The target was a CheW-like domain-containing protein, with this sequence: MENQHAILFQVNQEEFGVGIRYIQAIERMGNLKEISGLPKEVRGITNIRGEMIPVIDAGVILHHQPLSINEKSKLLIFSSNTGPAGLLVTEAKEMIEINEDDIKPFHLQADEFSGVLERNGQLIIQLNPDVIVQKIEGFEHISDQFEAEETAAG

The starting design was a 68-residue minibinder: QDEFFKLFLGDEKLFKALLRVFRTKLIHLFPDEGNNDKIKKILKKAEDLWKQGKHEETKKFILYYFNQ

Predicted structure:
Amino acid sequence: MENQHAILFQVNQEEFGVGIRYIQAIERMGNLKEISGLPKEVRGITNIRGEMIPVIDAGVILHHQPLSINEKSKLLIFSSNTGPAGLLVTEAKEMIEINEDDIKPFHLQADEFSGVLERNGQLIIQLNPDVIVQKIEGFEHISDQFEAEETAAG
Amino acid sequence: QDEFFKLFLGDEKLFKALLRVFRTKLIHLFPDEGNNDKIKKILKKAEDLWKQGKHEETKKFILYYFNQ
């Protein structure tokens, strides 16, 4: 039943959706710690409830342009194979009920997009955050890079 | 695949969604920010072909990049 709902969000002026089953929390964007050597898609690291979370910039992934961070900015927290990660988005919107019959799959090599959801005559592209992370080169090594920075400082 | 392109090229909203997905593929292929103008030109070419009703050319143009 967790896959019956999606969270709507914006990246710049474009609307996207993500299945609720991927999302652990929606948080405000806190202070960002920049670390040298991060993938270009990763904006930095932030502390969420005592955990150091890599922040993935959806604007870089989708539009080749870093997002502006302001009061509307949100982190969509999801699990990855190397721990929690946050997807930085322009604005988080409502949660909606979804039906698999409403999703039109892409039959292309674009599996970070689960498909297109129809809602109120509008088409909303669905994201798969697991695949987004899989396509970030070096993502699995970020915790090593963070630990190396902490050790050198210390 | 032919049925996918028939559907997505036959409706303006679906074509615009396809262009959004195509943009992300192009960013993956051309990851340096210096390629942003190149990516915009490629997207513009696909849209221009589609607006001219040249759907088979549009399909082949897009598929060239997805098959890289």

The site centred on the target's nonpolar Phe106, Leu108 and Phe113, in loops, and Val116, Leu123 and Ile125, on strands, with its polar Glu14, His63 and His64 alongside. The binder laid helix 2 across this surface, supported by phenylalanines from helices 1 and 4. All structures and effects on binding described here were computed rather than measured, and may be mistaken. Each mutant was compared with its parent, the best design up to that point.

R23I replaced an arginine in the binder's helix 2 that formed a salt bridge with target Glu14 and a hydrogen bond with target His63. Predicted binding stayed level. Ile23 found no lasting partner, while binder Thr24 picked up target Leu62 and other peripheral contacts shifted. The arginine's polar bonds apparently gave little net benefit, and the starting design remained the parent.

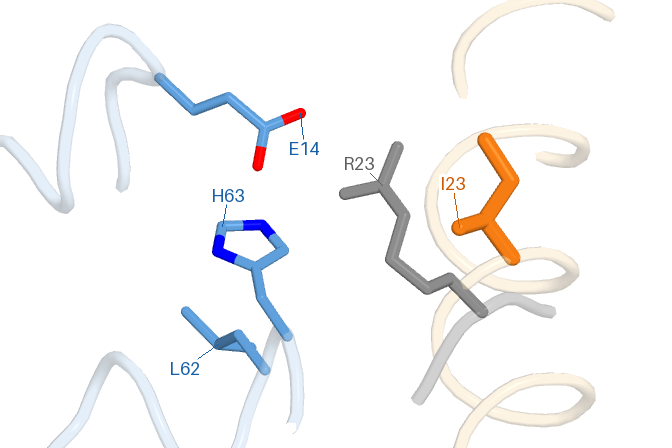
R23I near target Glu14, Leu62 and His63, with the old side chain in gray, the new one in orange and target residues in blue. Dashes in these pictures mark polar contacts in a single prediction; the text goes by what most predictions agree on, which may be fewer bonds.

L14M changed a helix 2 leucine that rested against target Lys104 and Leu123. Once the replacement was made, the modelled interaction was preserved at about the parent's level. Met14 kept only Leu123, which suggested that another sizeable nonpolar side chain could do the same job. The parent was unchanged.

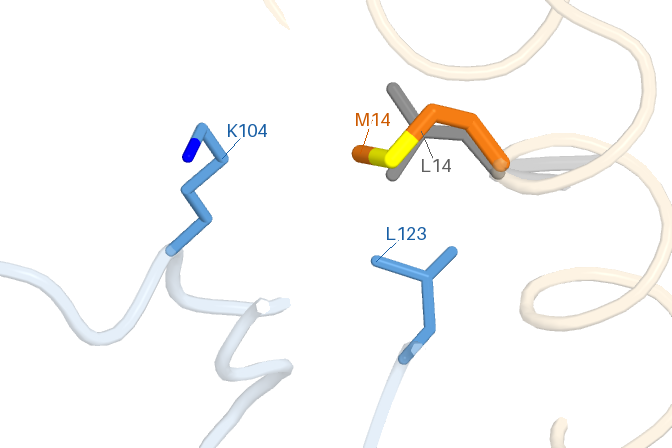
L14M beside target Lys104 and Leu123.

L14Q put a polar amide in place of that same leucine, next to target Lys104 and Leu123. This seemed to hurt predicted binding, and it was not kept. The mutant could not be placed on the target with confidence. Since glutamine is close to methionine in size, the loss of nonpolar character was the likelier cause.

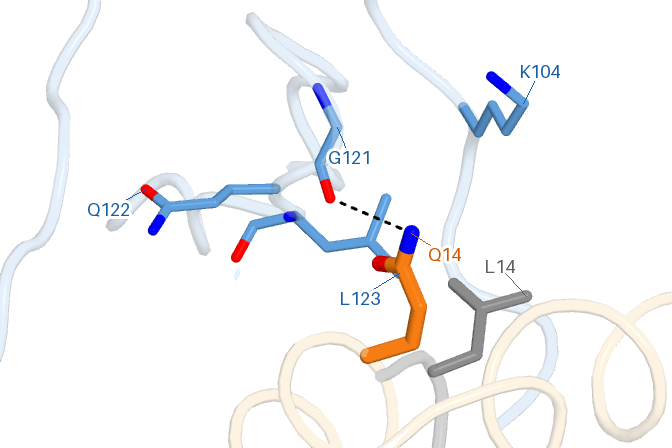
L14Q with target Lys104, Gly121, Gln122 and Leu123.

V21F enlarged a helix 2 valine that sat against target Phe106 and Phe113. The mutant was a weaker predicted hit than the parent and was set aside. No reliable binding geometry emerged, so the explanation was tentative: a space that suited valine may have had no room for an aromatic ring.

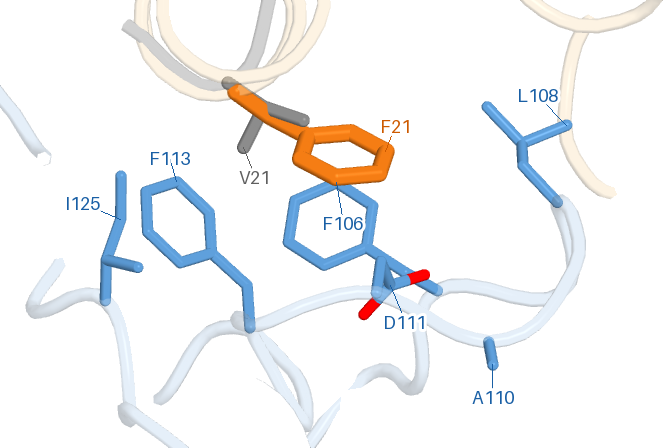
V21F among target Phe106, Leu108, Ala110, Asp111, Phe113 and Ile125.

F8L+K13I altered binder Phe8, which reached from helix 1 to target Phe106 and Val116, and binder Lys13, which touched target Leu123 from helix 2 and hydrogen-bonded to the backbone of target Gly121. Relative to the parent, the pair made a poorer binder in the prediction and was dropped. The model settled on no trustworthy pose. Lost aromatic packing was a plausible cause, but this mutant alone could not separate the replacements.

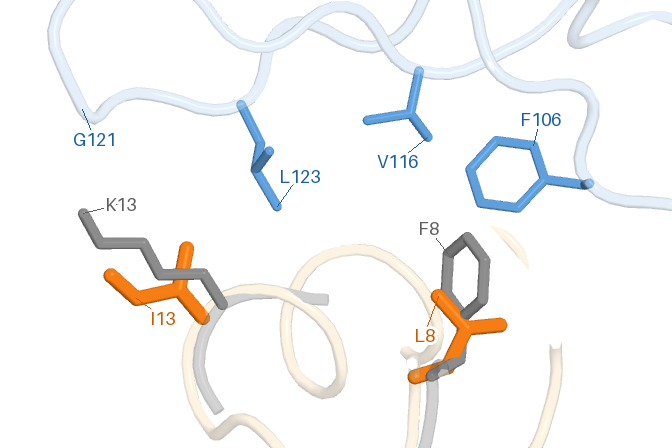
F8L+K13I with target Phe106, Val116, Gly121 and Leu123.

K13V changed only the lysine, with its contacts to target Gly121 and Leu123. It yielded a binder computed to be equivalent to the parent, which stayed in place. Val13 still touched Leu123 without the hydrogen bond, and binder Phe66 gained target Ala110. Tolerance of a branched nonpolar residue here pointed toward F8L as the trouble in the previous mutant, although valine was an imperfect stand-in for isoleucine.

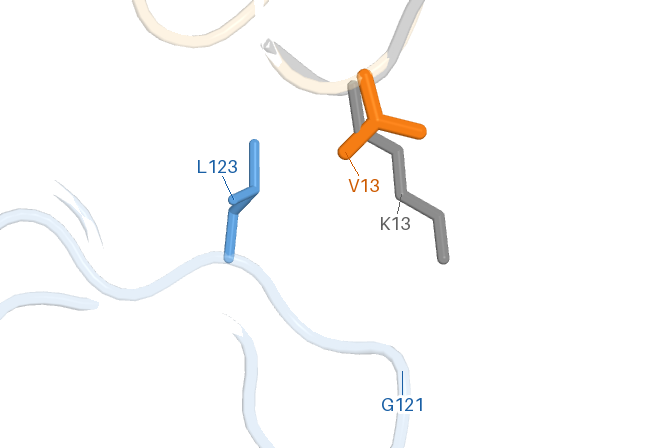
K13V beside target Gly121 and Leu123.

F30M replaced a binder loop phenylalanine that only grazed target His64. Predicted binding held steady, and the parent was retained. Met30 was just as marginal a neighbour of His64, so the position probably contributed little to the interface.

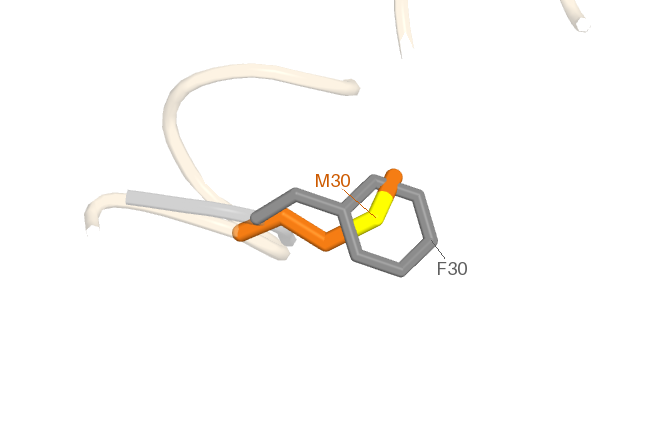
F30M, with no target residue near enough to be drawn.

I39K introduced a charge in the binder's helix 3, where isoleucine had made glancing contact with target His64. With lysine in place, the computed interaction remained much as in the parent. Lys39 had no consistent target contact, while binder Thr24 gained target Leu62 and binder Phe66 lost target Gln109. The charge could presumably stay in solvent. The replacement was not carried forward.

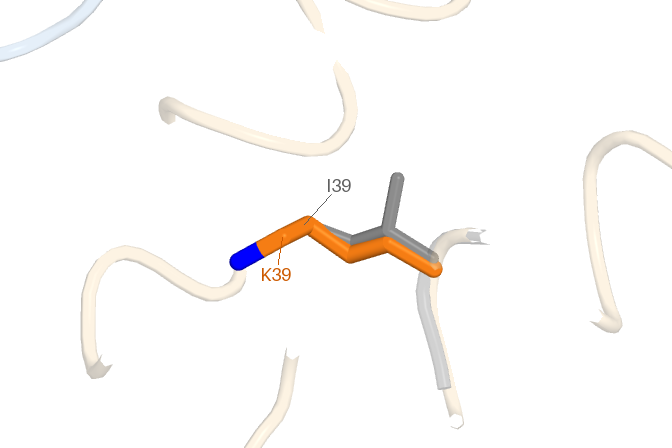
I39K, with the old binder laid onto the new pose and no target residue close enough to be drawn.

L14P returned to the binder leucine that lay against target Lys104 and Leu123. The replacement appeared to harm modelled binding and was discarded. No dependable complex was obtained. Proline lacks a backbone amide hydrogen and has a short reach, so it may have both disturbed helix 2 and left Leu123 uncovered.

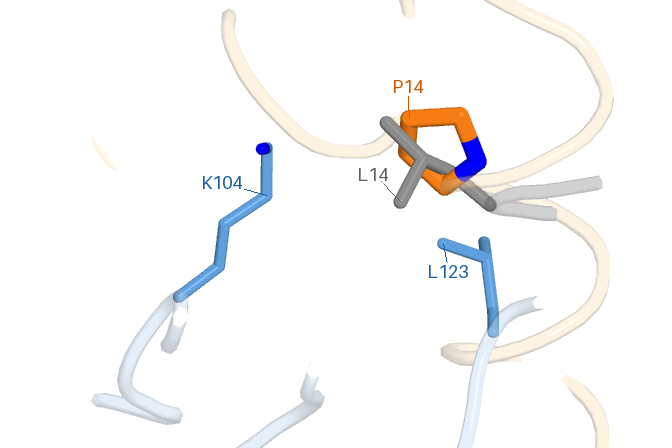
L14P beside target Lys104 and Leu123.

F5Y added a hydroxyl to a helix 1 ring that packed against target Leu108. The mutant was predicted to be a hit comparable to the parent and did not displace it. Tyr5 merely brushed Leu108, suggesting that this contact could loosen somewhat at little cost.

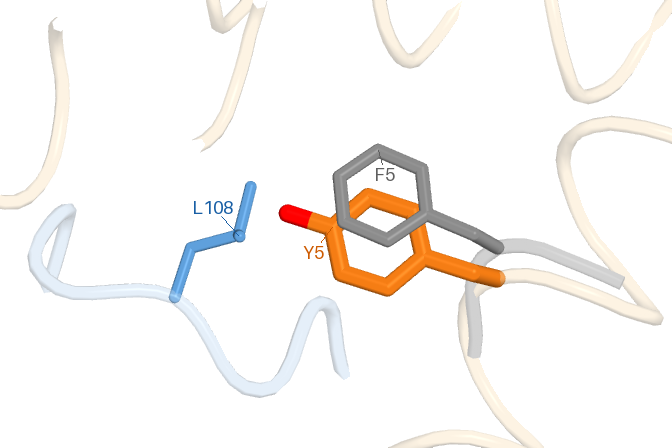
F5Y next to target Leu108.

I27V shortened a helix 2 side chain lying against target His63 and His64. By prediction, this made an equivalent binder, and the parent stood. Val27 still reached both histidines, which probably explained why the missing carbon did not matter.

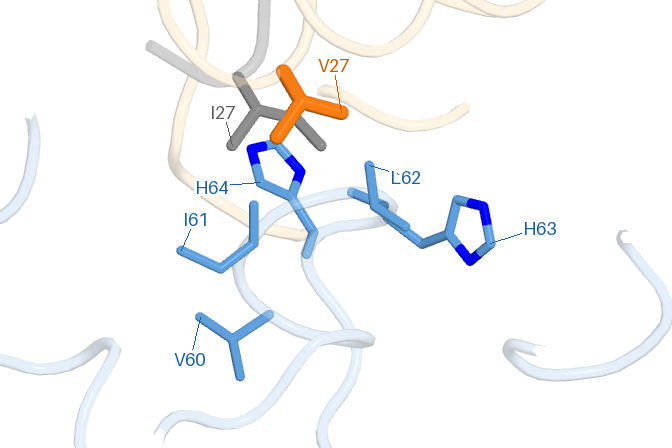
I27V with target Val60, Ile61, Leu62, His63 and His64.

A17V+T24V changed two helix 2 residues: Ala17, which scarcely reached target Val116 and Ile125, and Thr24, which leaned on target Phe113. Together the replacements yielded a tighter predicted binder, which became the parent. Val17 packed among target Phe106, Val116, Leu123 and Ile125, and Val24 touched target Leu62 as well as Phe113. Binder Lys13 lost its packing on target Leu123, and binder Leu14 lost target Lys104. Filling space at position 17 and exchanging a hydroxyl for a methyl at position 24 both plausibly suited this nonpolar surface, but neither was tested alone.

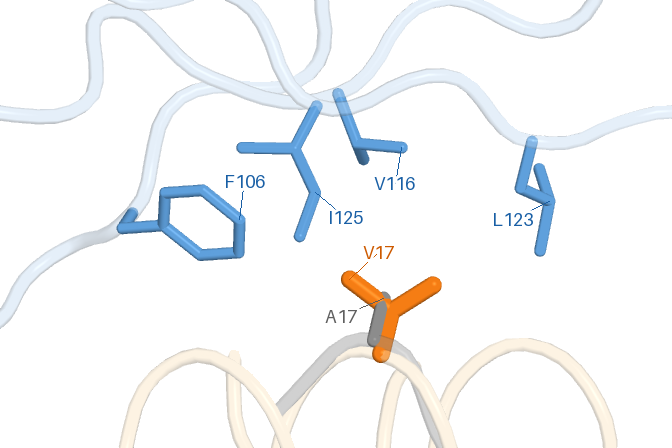
A17V among target Phe106, Val116, Leu123 and Ile125.

L14Y replaced a leucine that, in the new parent, packed only against target Leu123. Predicted binding rose, and this mutant became the parent. Tyr14 kept Leu123 and added a hydrogen bond to target Glu118, while binder Lys13 formed a salt bridge with that glutamate and regained Leu123. Tyrosine probably supplied the nonpolar bulk of leucine or methionine along with a polar tip, whereas glutamine had offered polarity without that bulk.

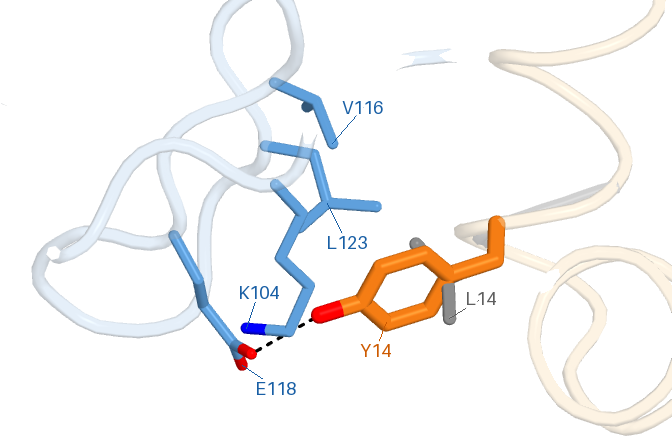
L14Y with target Lys104, Val116, Glu118 and Leu123.

F5I+F66V exchanged the rings of binder Phe5, on target Leu108, and binder Phe66, which reached target Leu108 and Gln109 from helix 4. Once both replacements were made, the predicted interaction was undermined, and neither was kept. Val66 held its partners, but Ile5 had no stable contact, and binder Phe4 lost target Phe106 and His107. Binder Lys25 also came near the like charge of target Lys135. New packing of binder Phe8 on target Pro105 and binder Tyr14 on target Val116 evidently did not compensate. The rings may have helped seat helix 1, though their separate roles were unresolved.

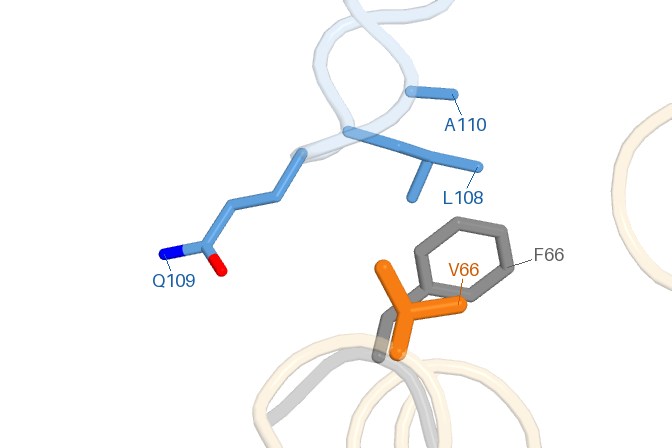
F66V beside target Leu108, Gln109 and Ala110.

V24I lengthened the binder valine that touched target Leu62 and Phe113. This seemed to hurt computed binding, so valine stayed. Ile24 kept both contacts, but binder Arg20 lost its packing on target Glu14, and binder Arg23 lost hydrogen bonds to target His63 and the Leu62 backbone. The extra carbon may have nudged helix 2 outward from a spot sized for threonine or valine.

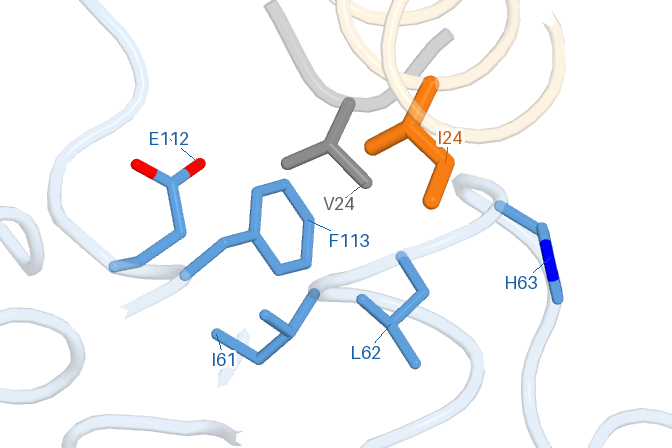
V24I with target Ile61, Leu62, His63, Glu112 and Phe113.

R20V replaced a helix 2 arginine that packed against target Glu14 and Ile125, formed a salt bridge with that glutamate and hydrogen-bonded to the backbone of target Glu15. The mutant was a far stronger predicted hit and became the parent. Val20 nestled against target Phe16 and Ile125, while binder Arg23 gained packing on target His63 and binder Val24 on target Glu112. A compact nonpolar residue probably let the helix sit more snugly, and the arginine's polar bonds may never have repaid the cost of partly burying its charge.

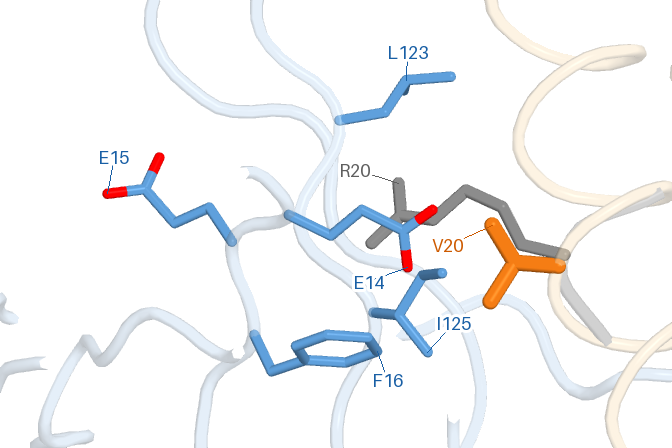
R20V with target Glu14, Glu15, Phe16, Leu123 and Ile125.

Y14K replaced the binder tyrosine, which by then touched target Lys104 and Leu123 and hydrogen-bonded to target Glu118. Relative to the parent, it made a poorer modelled binder and was not adopted. Lys14 retained only Leu123 and formed no salt bridge with Glu118. Binder Leu7 and Phe8 gained target Leu123, and binder Val21 gained target Ile125, but Phe8 lost target Phe106 and binder Lys13 lost target Gly121 and Leu123. A flexible, charged chain apparently could not stand in for the ring.

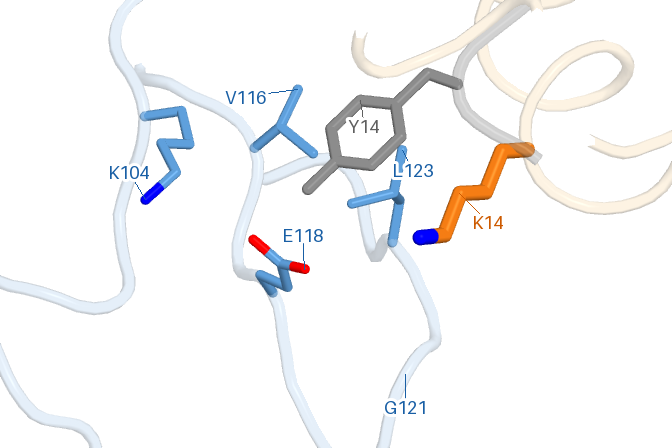
Y14K with target Lys104, Val116, Glu118, Gly121 and Leu123.

Y14Q+I27A changed the same tyrosine, with its contacts to target Lys104, Glu118 and Leu123, and the binder isoleucine on target His63 and His64. The pair yielded a far looser binder in the prediction and was rejected. The pose shifted, with Gln14 hydrogen-bonding to the backbone of target Gly121 and Leu123 and packing on target Gln122 and Leu123. Ala27 reached only His63, and binder Phe8 and Lys13 lost the same partners as in Y14K, despite some new packing elsewhere. The earlier L14Q result made glutamine a suspect, but trimming position 27 could also have contributed.

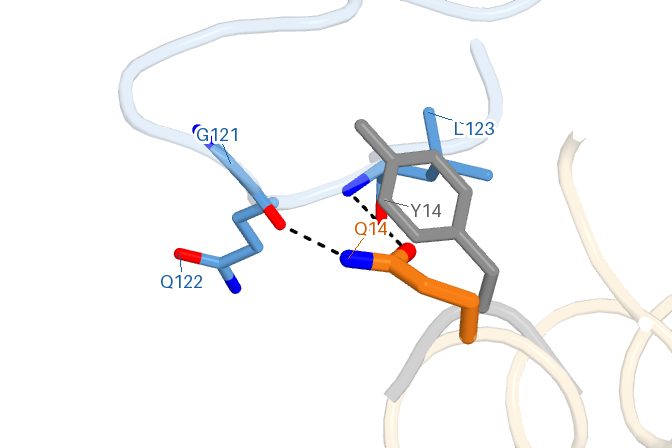
Y14Q with target Gly121, Gln122 and Leu123, the old binder laid onto the new pose.

The best design overall was L14Y+A17V+R20V+T24V, which had a confidently modelled interface and was predicted to bind far better than the start: QDEFFKLFLGDEKYFKVLLVVFRVKLIHLFPDEGNNDKIKKILKKAEDLWKQGKHEETKKFILYYFNQ

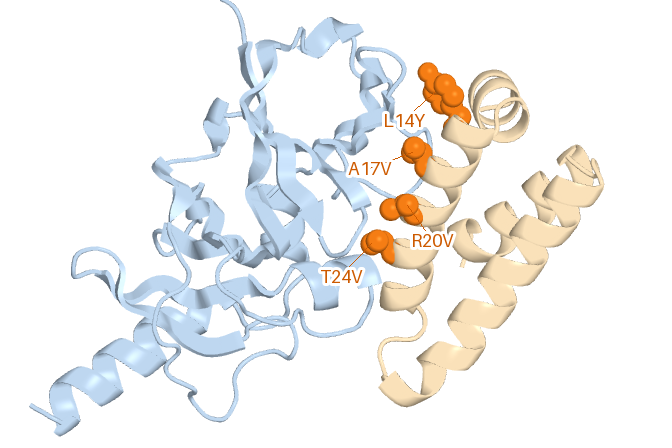
The final complex, with the target in pale blue, the binder in pale orange and the side chains that differ from the start as orange spheres.

The predictions favored a binder whose helix 2 presented a stripe of compact nonpolar side chains. Valines at positions 17, 20, 21 and 24 together covered target Phe16, Leu62, Phe106, Phe113, Val116, Leu123 and Ile125. At binder position 14 they favored nonpolar bulk against target Leu123, best supplied by a tyrosine that also reached target Glu118. Binder Phe4, Phe5, Phe8 and Phe66 flanked the stripe along the target loop from Phe106 to Gln109. These appeared worth keeping aromatic, although that evidence came mostly from paired replacements and Phe4 was never varied.

The edges were more forgiving: binder positions 13, 23, 30 and 39 each accepted a different side chain, and either isoleucine or valine at 27 spanned target His63 and His64. What the predictions disfavored on the binder was bulk beyond valine at 21 or 24, glutamine, lysine or proline at 14, and a long charged residue at 20, even one that made a salt bridge.